A nanobody against the KH-like domain of GTPase Der

A tyrosine on one of the target's strands lies at the heart of this site, where side chains from all three CDRs of the starting nanobody meet. The target is the KH-like domain of the GTPase Der from Nitratidesulfovibrio vulgaris. All structures and binding outcomes here are computed predictions, with no measurements behind them.

Target sequence: VRIPTGQLNRAMEEVITRHQPPVVRRVRPKFYYMTQAESQPPTFVLFVNDADRIQAPYAKYIEKSLRRLFGIEHAPMRVHFRSSH

Starting nanobody: EVQLLESGGGEVQPGGSLRLSCAASGFTFIVIGMSWYRQAPGKQREWVSVILRDGRTFYAESVKGRFTISRDNAKNTLYLQMSSLRAEDTAVYYCTSLTRSRRNKFIFSDYWGQGTLVTVKP

Folding the sequences together gives this model.
């Protein structure tokens, strides 16, 4: 499965807007851009200000939301968060 | 209307360098970022690098340390400086732009150039 970049970034905006990430150490994670790095299995990368502030419950929320939006409920899918460092 | 035109592709020896250019015009939207993608023969298109509106850059692991993305805003031109080229870098390279509507933050548009071929000879 390969998803166009416009659809990826719309999905990211919808997911973040529905449930904002929690503030961690006085900084709220900010999501800039999303791309699909690989297609088998579908592998998505979300670029953020600080990947270390993405806590596991929120990462799971992102994964579940993307599975629903892209129709990948029961197949392998990978989600990675990256920051400048 | 947004138009993207790549140039600078060609043949090089392993270890060589090339600089790709992408002339951009026609933007009337908020540009979120500009990217390079590539497609090798028989393979799916893959992301290479992105430069965001604020100048932040990100790279695929396979090119990190060898490729540099940059943008000249005065010329509306995106660049990809490629060095230490390898046979696996052979591909058609595409310039892309992602924009967002000013009025609806959920509306995004992809724009793609026609591509420029890079061949790294064995």
């Amino acid at each position: 499965v390969r998803i166009p970049t416009g659809q990826l970034n719309r999905a990211m905006e919808e997911v973040i807007t529905r449930h904002q990430p929690p503030v961690v150490r006085r900084v709220r994670p900010k999501f800039y851009y999303m791309t699909q790095a690989e297609s088998q299995p579908p592998t998505f990368v979300l670029f953020v200000n600080d990947a270390d502030r993405i806590q596991a419950p929120y990462a799971k929320y992102i994964e579940k939301s993307l599975r629903r939006l892209f129709g990948i409920e029961h197949a392998p899918m990978r989600v990675h968060f990256r920051s400048s460092h | 209307e947004v138009q993207l035109l790549e140039s600078g592709g060609g043949e090089v020896q392993p270890g060589g360098s090339l600089r790709l250019s992408c002339a951009a015009s026609g933007f009337t939207f908020i540009v979120i970022g500009m990217s390079w993608y590539r497609q090798a023969p028989g393979k799916q298109r893959e992301w290479v690098s992105v430069i965001l509106r604020d100048g932040r850059t990100f790279y695929a692991e396979s090119v990190k340390g060898r490729f540099t993305i940059s943008r000249d805003n005065a010329k509306n031109t995106l660049y990809l400086q490629m060095s230490s080229l390898r046979a696996e870098d052979t591909a058609v390279y595409y310039c892309t732009s992602l924009t967002r509507s000013r009025r609806n933050k959920f509306i995004f548009s992809d724009y793609w150039g026609q591509g420029t071929l890079v061949t790294v000879k064995p």

Residues are numbered sequentially along each chain, not by an antibody scheme. Every mutation is in the binder, and each variant is compared with its parent, the best design so far.

1. What does p.Lys105Pro in CDR3 do? Prediction: It is expected to be helpful, and the variant becomes the parent. Lys105 forms a salt bridge with target Glu13 and a hydrogen bond to target Thr17, whereas proline makes no lasting contact. Elsewhere, binder Ile32 meets target Tyr33, binder Trp47 gains a backbone hydrogen bond with target Ala37, and binder Glu46 nears the like-charged target Glu38. Binder Ser35 loses its bond to target Tyr33, and binder Phe106 leaves target Glu13 and Glu14. Proline may stiffen the loop in a way that improves the overall fit.

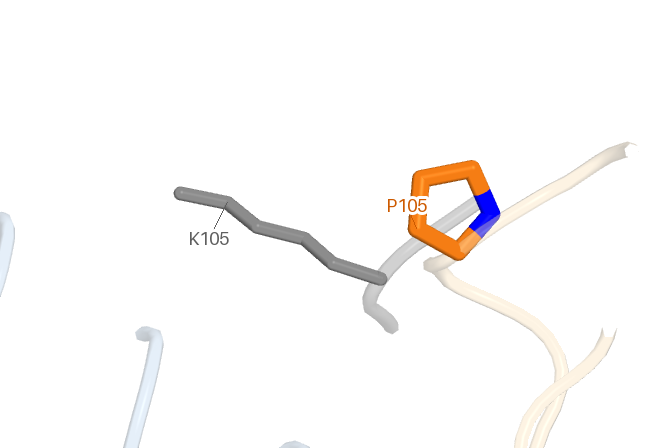
The p.Lys105Pro site, old binder overlaid on the new pose, with the old side chain gray and the new orange; target residues, blue in close-ups, are too distant to appear. In every panel, a dashed line is a polar contact in that particular model; the text counts only contacts that most of the models share.

2. How does p.Leu52Trp in CDR2 fare? Prediction: This mutation is modelled as very harmful. Leu52 rests against target Tyr32 and Tyr33, but with tryptophan the binder has no reliable pose. The double ring is probably too bulky for the space.

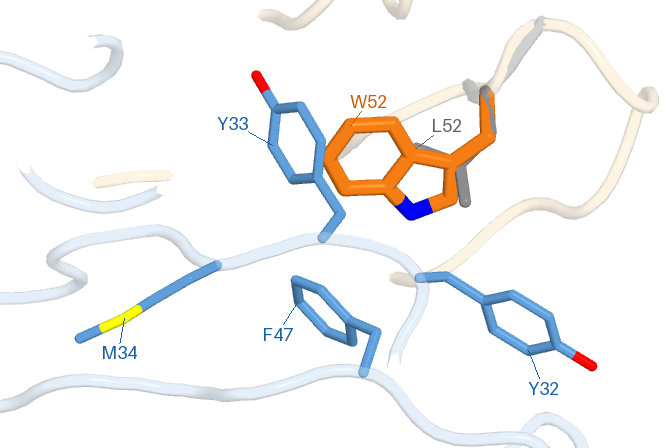
The p.Leu52Trp variant overlaid on the parent's pose, with target Tyr32, Tyr33, Met34 and Phe47.

3. What follows from p.Arg56Val in CDR2? Prediction: A very harmful effect is expected. Arg56 lies against target Tyr32 and hydrogen-bonds to it, while the valine variant cannot be placed with confidence. A short, branched side chain may be unable to reach the ring.

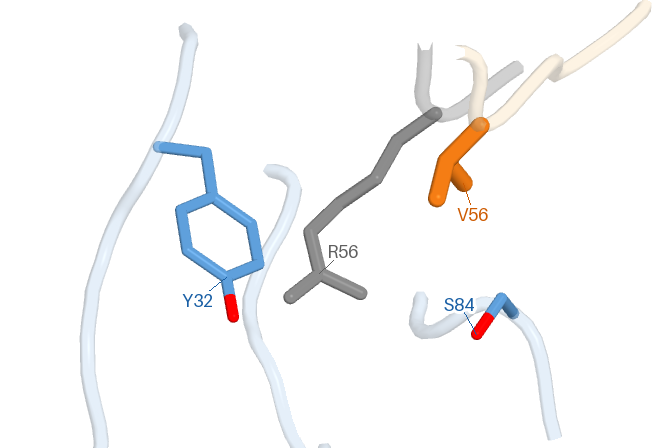
The p.Arg56Val site with target Tyr32 and Ser84.

4. What is the effect of p.Gly33Ile in CDR1? Prediction: It is computed to be very harmful. Binder Gly33 only grazes target Tyr33, and isoleucine leaves the binding pose uncertain. Glycine has no side chain, so it may leave room that the tyrosine needs.

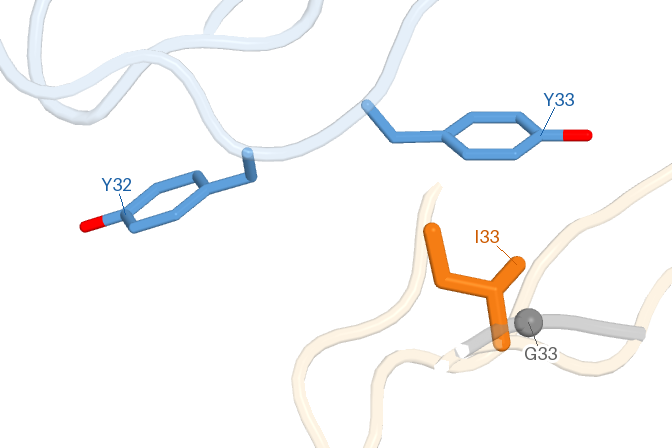
The p.Gly33Ile site with target Tyr32 and Tyr33.

5. How does p.Leu52Ala compare with the parent? Prediction: Alanine is predicted to be very harmful. Leucine's packing against target Tyr32 and Tyr33 disappears, presumably because a methyl group cannot span the gap. Binder Glu61 gains a salt bridge with target Arg82 and binder Lys64 meets target His85, but these evidently do not compensate.

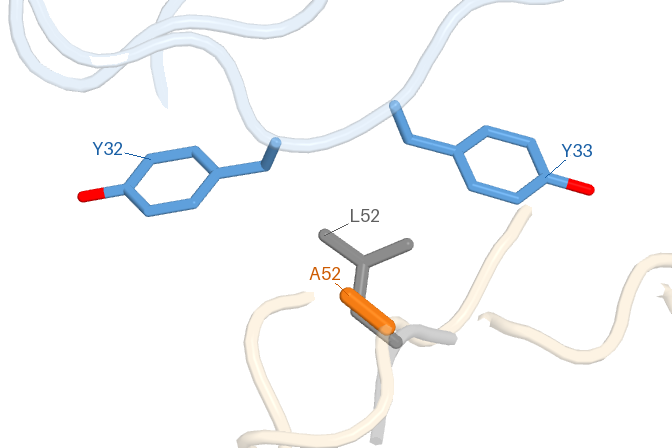
The p.Leu52Ala site with target Tyr32 and Tyr33.

6. What happens with p.Val50Glu in CDR2? Prediction: The change is expected to be very harmful. Val50 sits against target Tyr33 and Phe47, and no dependable pose emerges with glutamate. Burying a negative charge against these aromatic rings is likely to be costly.

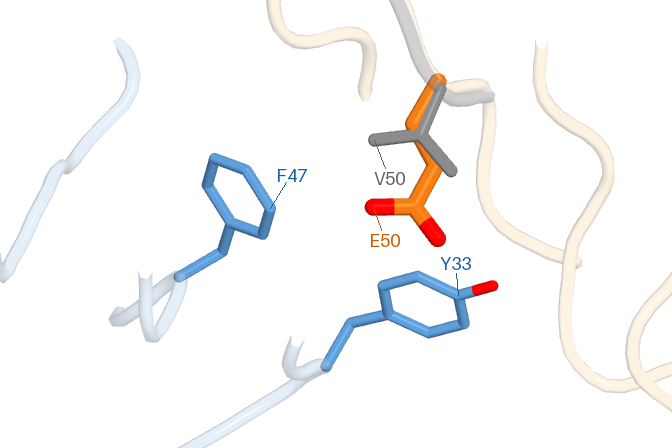
The p.Val50Glu variant overlaid on the parent's pose, with target Tyr33 and Phe47.

7. What does p.Arg100Gln in CDR3 do? Prediction: It is modelled as harmful. Arg100 forms a salt bridge with Glu13 on the target's helix, which neutral glutamine merely brushes. Losing the charge pair seems to outweigh a new hydrogen bond from the backbone of binder Phe106 to target Arg10.

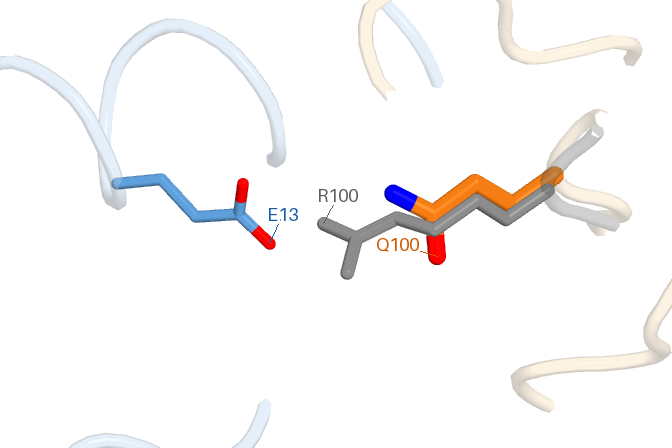
The p.Arg100Gln site with target Glu13.

8. How does p.Leu52Ile fare? Prediction: The swap is predicted to be harmless, with no clear gain, so the parent keeps leucine. Isoleucine covers target Tyr32 and Tyr33 as leucine does. Set beside tryptophan and alanine, this suggests a need for a medium-sized hydrophobic side chain.

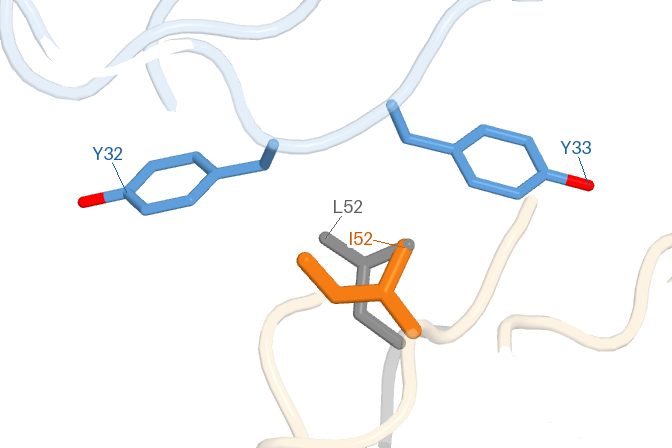
The p.Leu52Ile site with target Tyr32 and Tyr33.

9. What follows from p.Gly33Trp? Prediction: Tryptophan is expected to be very harmful. Glycine's faint contact with target Tyr33 gives way to a complex with no trustworthy pose. As with isoleucine here, crowding is a plausible cause.

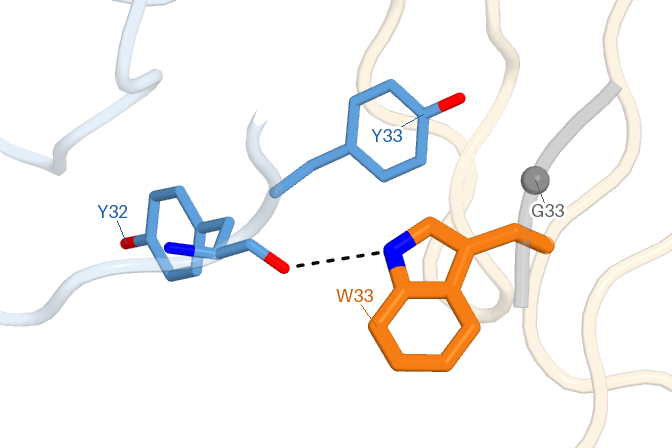
The p.Gly33Trp site with target Tyr32 and Tyr33.

10. What is the effect of p.Phe106Asp in CDR3? Prediction: It is computed to be helpful, and Asp106 joins Pro105 in the parent. Both phenylalanine and aspartate only skim target Arg10, so the contacts do not explain the gain. An acid may simply suit a spot near arginine better than a largely unused hydrophobic ring does.

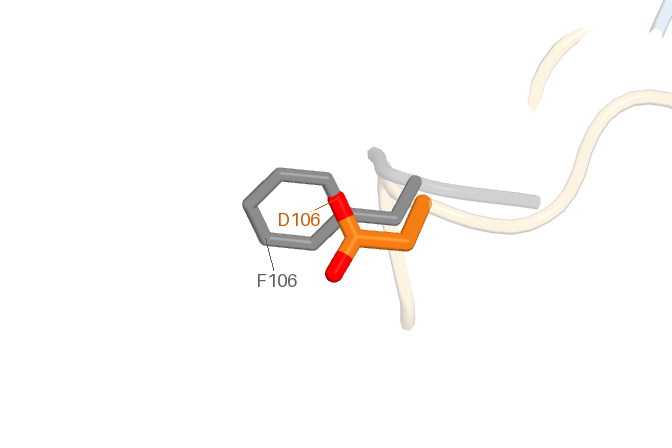
The p.Phe106Asp site, with no target residue near enough to draw.

11. What happens with p.Gly33Leu? Prediction: The modelled effect is very harmful. Where glycine lightly touches target Tyr33, leucine leaves the binder without a convincing placement. Isoleucine, tryptophan and leucine all fare badly, suggesting tight space or a backbone shape that favors glycine.

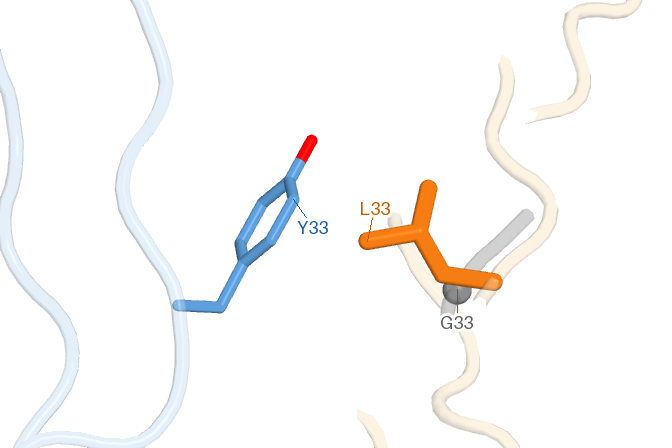
The p.Gly33Leu site with target Tyr33.

12. How does p.Ser35Val in CDR1 compare with the parent? Prediction: Valine is predicted to be very harmful. It presses against target Tyr33, which the parent's serine hardly reaches. However, binder Trp47 and Asp110 lose hydrogen bonds to the backbone of target Ala37 and Thr5, respectively, and binder Glu46 moves away from target Glu38. The added bulk may shift the binder, costing more than the new packing and eased repulsion return.

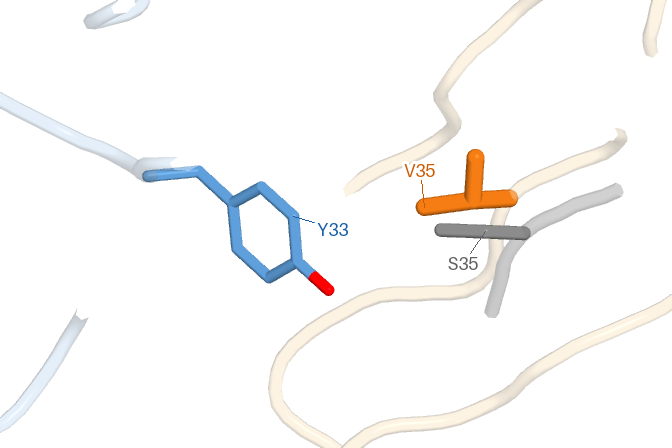
The p.Ser35Val site with target Tyr33.

13. What does p.Phe58Gly in CDR2 do? Prediction: A very harmful result is computed. Phe58 lies across target Phe47, Ser83 and Ser84, while glycine keeps only a trace of contact with that phenylalanine. Binder Ser35 regains its hydrogen bond to target Tyr33 and binder Arg56 meets target Ser84, but neither appears to replace the ring's broad surface.

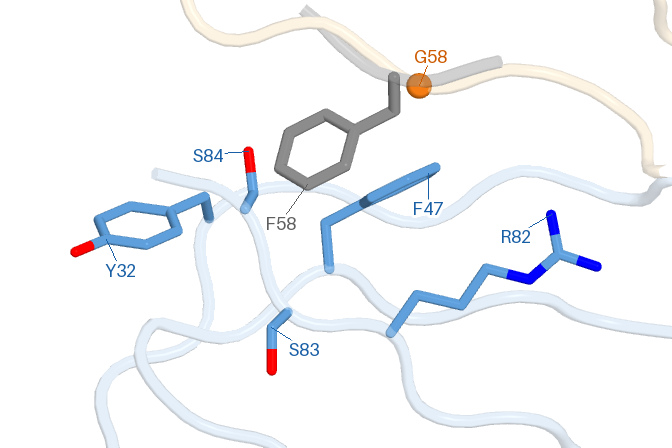
The p.Phe58Gly site with target Tyr32, Phe47, Arg82, Ser83 and Ser84.

14. What follows from p.Phe29Gly in CDR1? Prediction: This mutation is expected to be helpful, and it is carried into the parent. Neither residue holds a steady contact with the target, so the interface offers no direct explanation. An effect on the shape of CDR1 is possible.

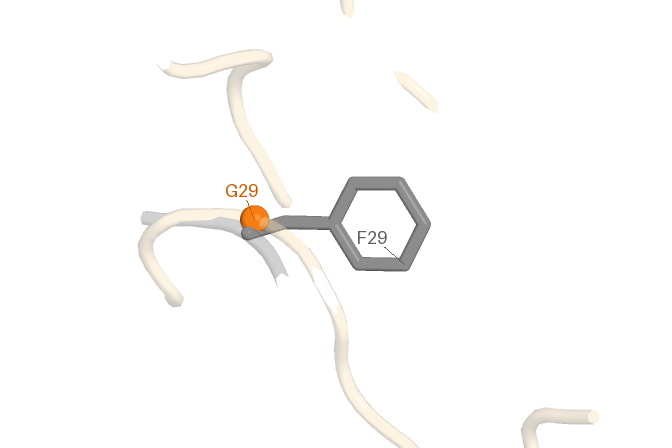
The p.Phe29Gly site, with no target residue near enough to draw.

15. How does p.Arg56Lys fare? Prediction: Lysine is modelled as harmless, about level with the parent, which keeps arginine. It still lies against target Tyr32, though the hydrogen bond is gone. Given the valine result, length or positive charge probably matters more than that bond.

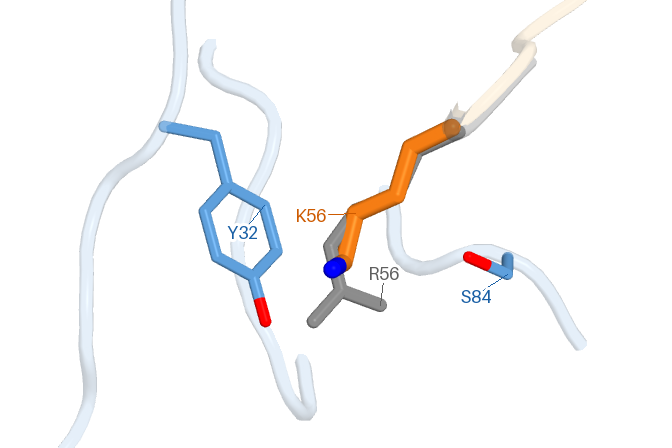
The p.Arg56Lys site with target Tyr32 and Ser84.

16. What happens with p.Arg100Glu? Prediction: It is predicted to be harmful, and the parent stands. The salt bridge with target Glu13 is lost, and glutamate finds no stable partner on the target. Like charges may repel, but since glutamine also does harm, the missing positive charge is the simpler explanation.

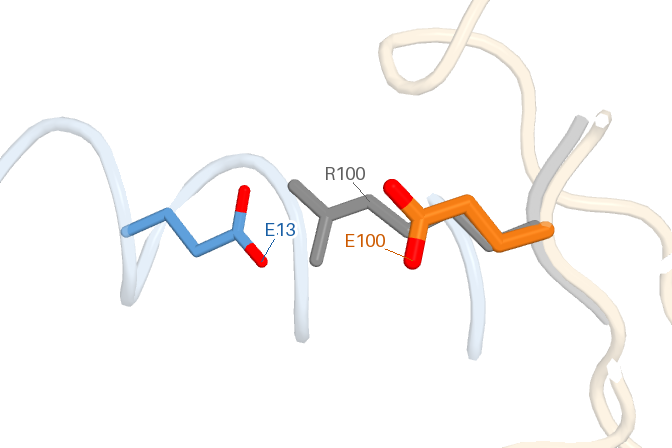
The p.Arg100Glu site with target Glu13.

The best design overall is variant 14, which carries p.Phe29Gly, p.Lys105Pro and p.Phe106Asp. It is predicted to be far better than the start, and its interface is modelled with confidence.

Final nanobody: EVQLLESGGGEVQPGGSLRLSCAASGFTGIVIGMSWYRQAPGKQREWVSVILRDGRTFYAESVKGRFTISRDNAKNTLYLQMSSLRAEDTAVYYCTSLTRSRRNPDIFSDYWGQGTLVTVKP

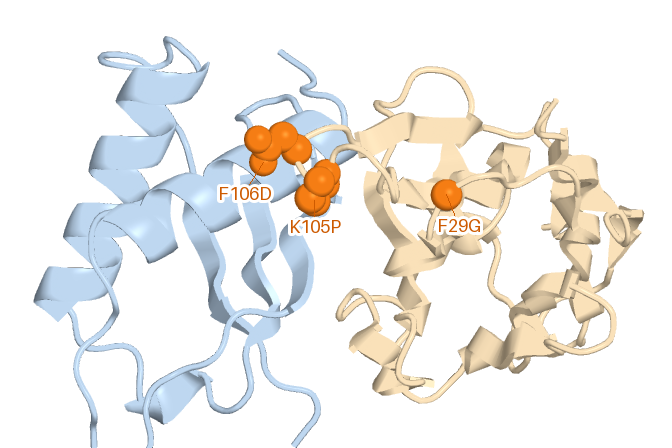
The whole final complex, with the target pale blue, the binder pale orange and side chains that differ from the start as orange spheres.

Against this target, the predictions favor a close fit around its aromatic residues Tyr32, Tyr33 and Phe47. On the binder, that means glycine at 33, a small serine at 35, hydrophobic valine at 50, leucine or isoleucine at 52, a long basic side chain at 56 and phenylalanine's ring at 58. Along the target's helix, they favor binder Arg100 paired with target Glu13. Where direct contact is scant, they prefer binder Gly29, Pro105 and Asp106, for reasons that remain uncertain.

Other modelled contacts are untested by mutation. Binder Leu98, Phe108 and Asp110 cover the start of the target's helix. From the binder's framework, Tyr37 and Trp47 meet target Thr35, Gln44 and Arg45 hydrogen-bond to target loops, and Glu61 pairs with target Arg82.

The predictions argue against adding bulk at binder positions 33 and 35, placing an acid at 50, making 52 much larger or smaller, cutting back 56 or 58 to a small residue, and removing the positive charge at 100.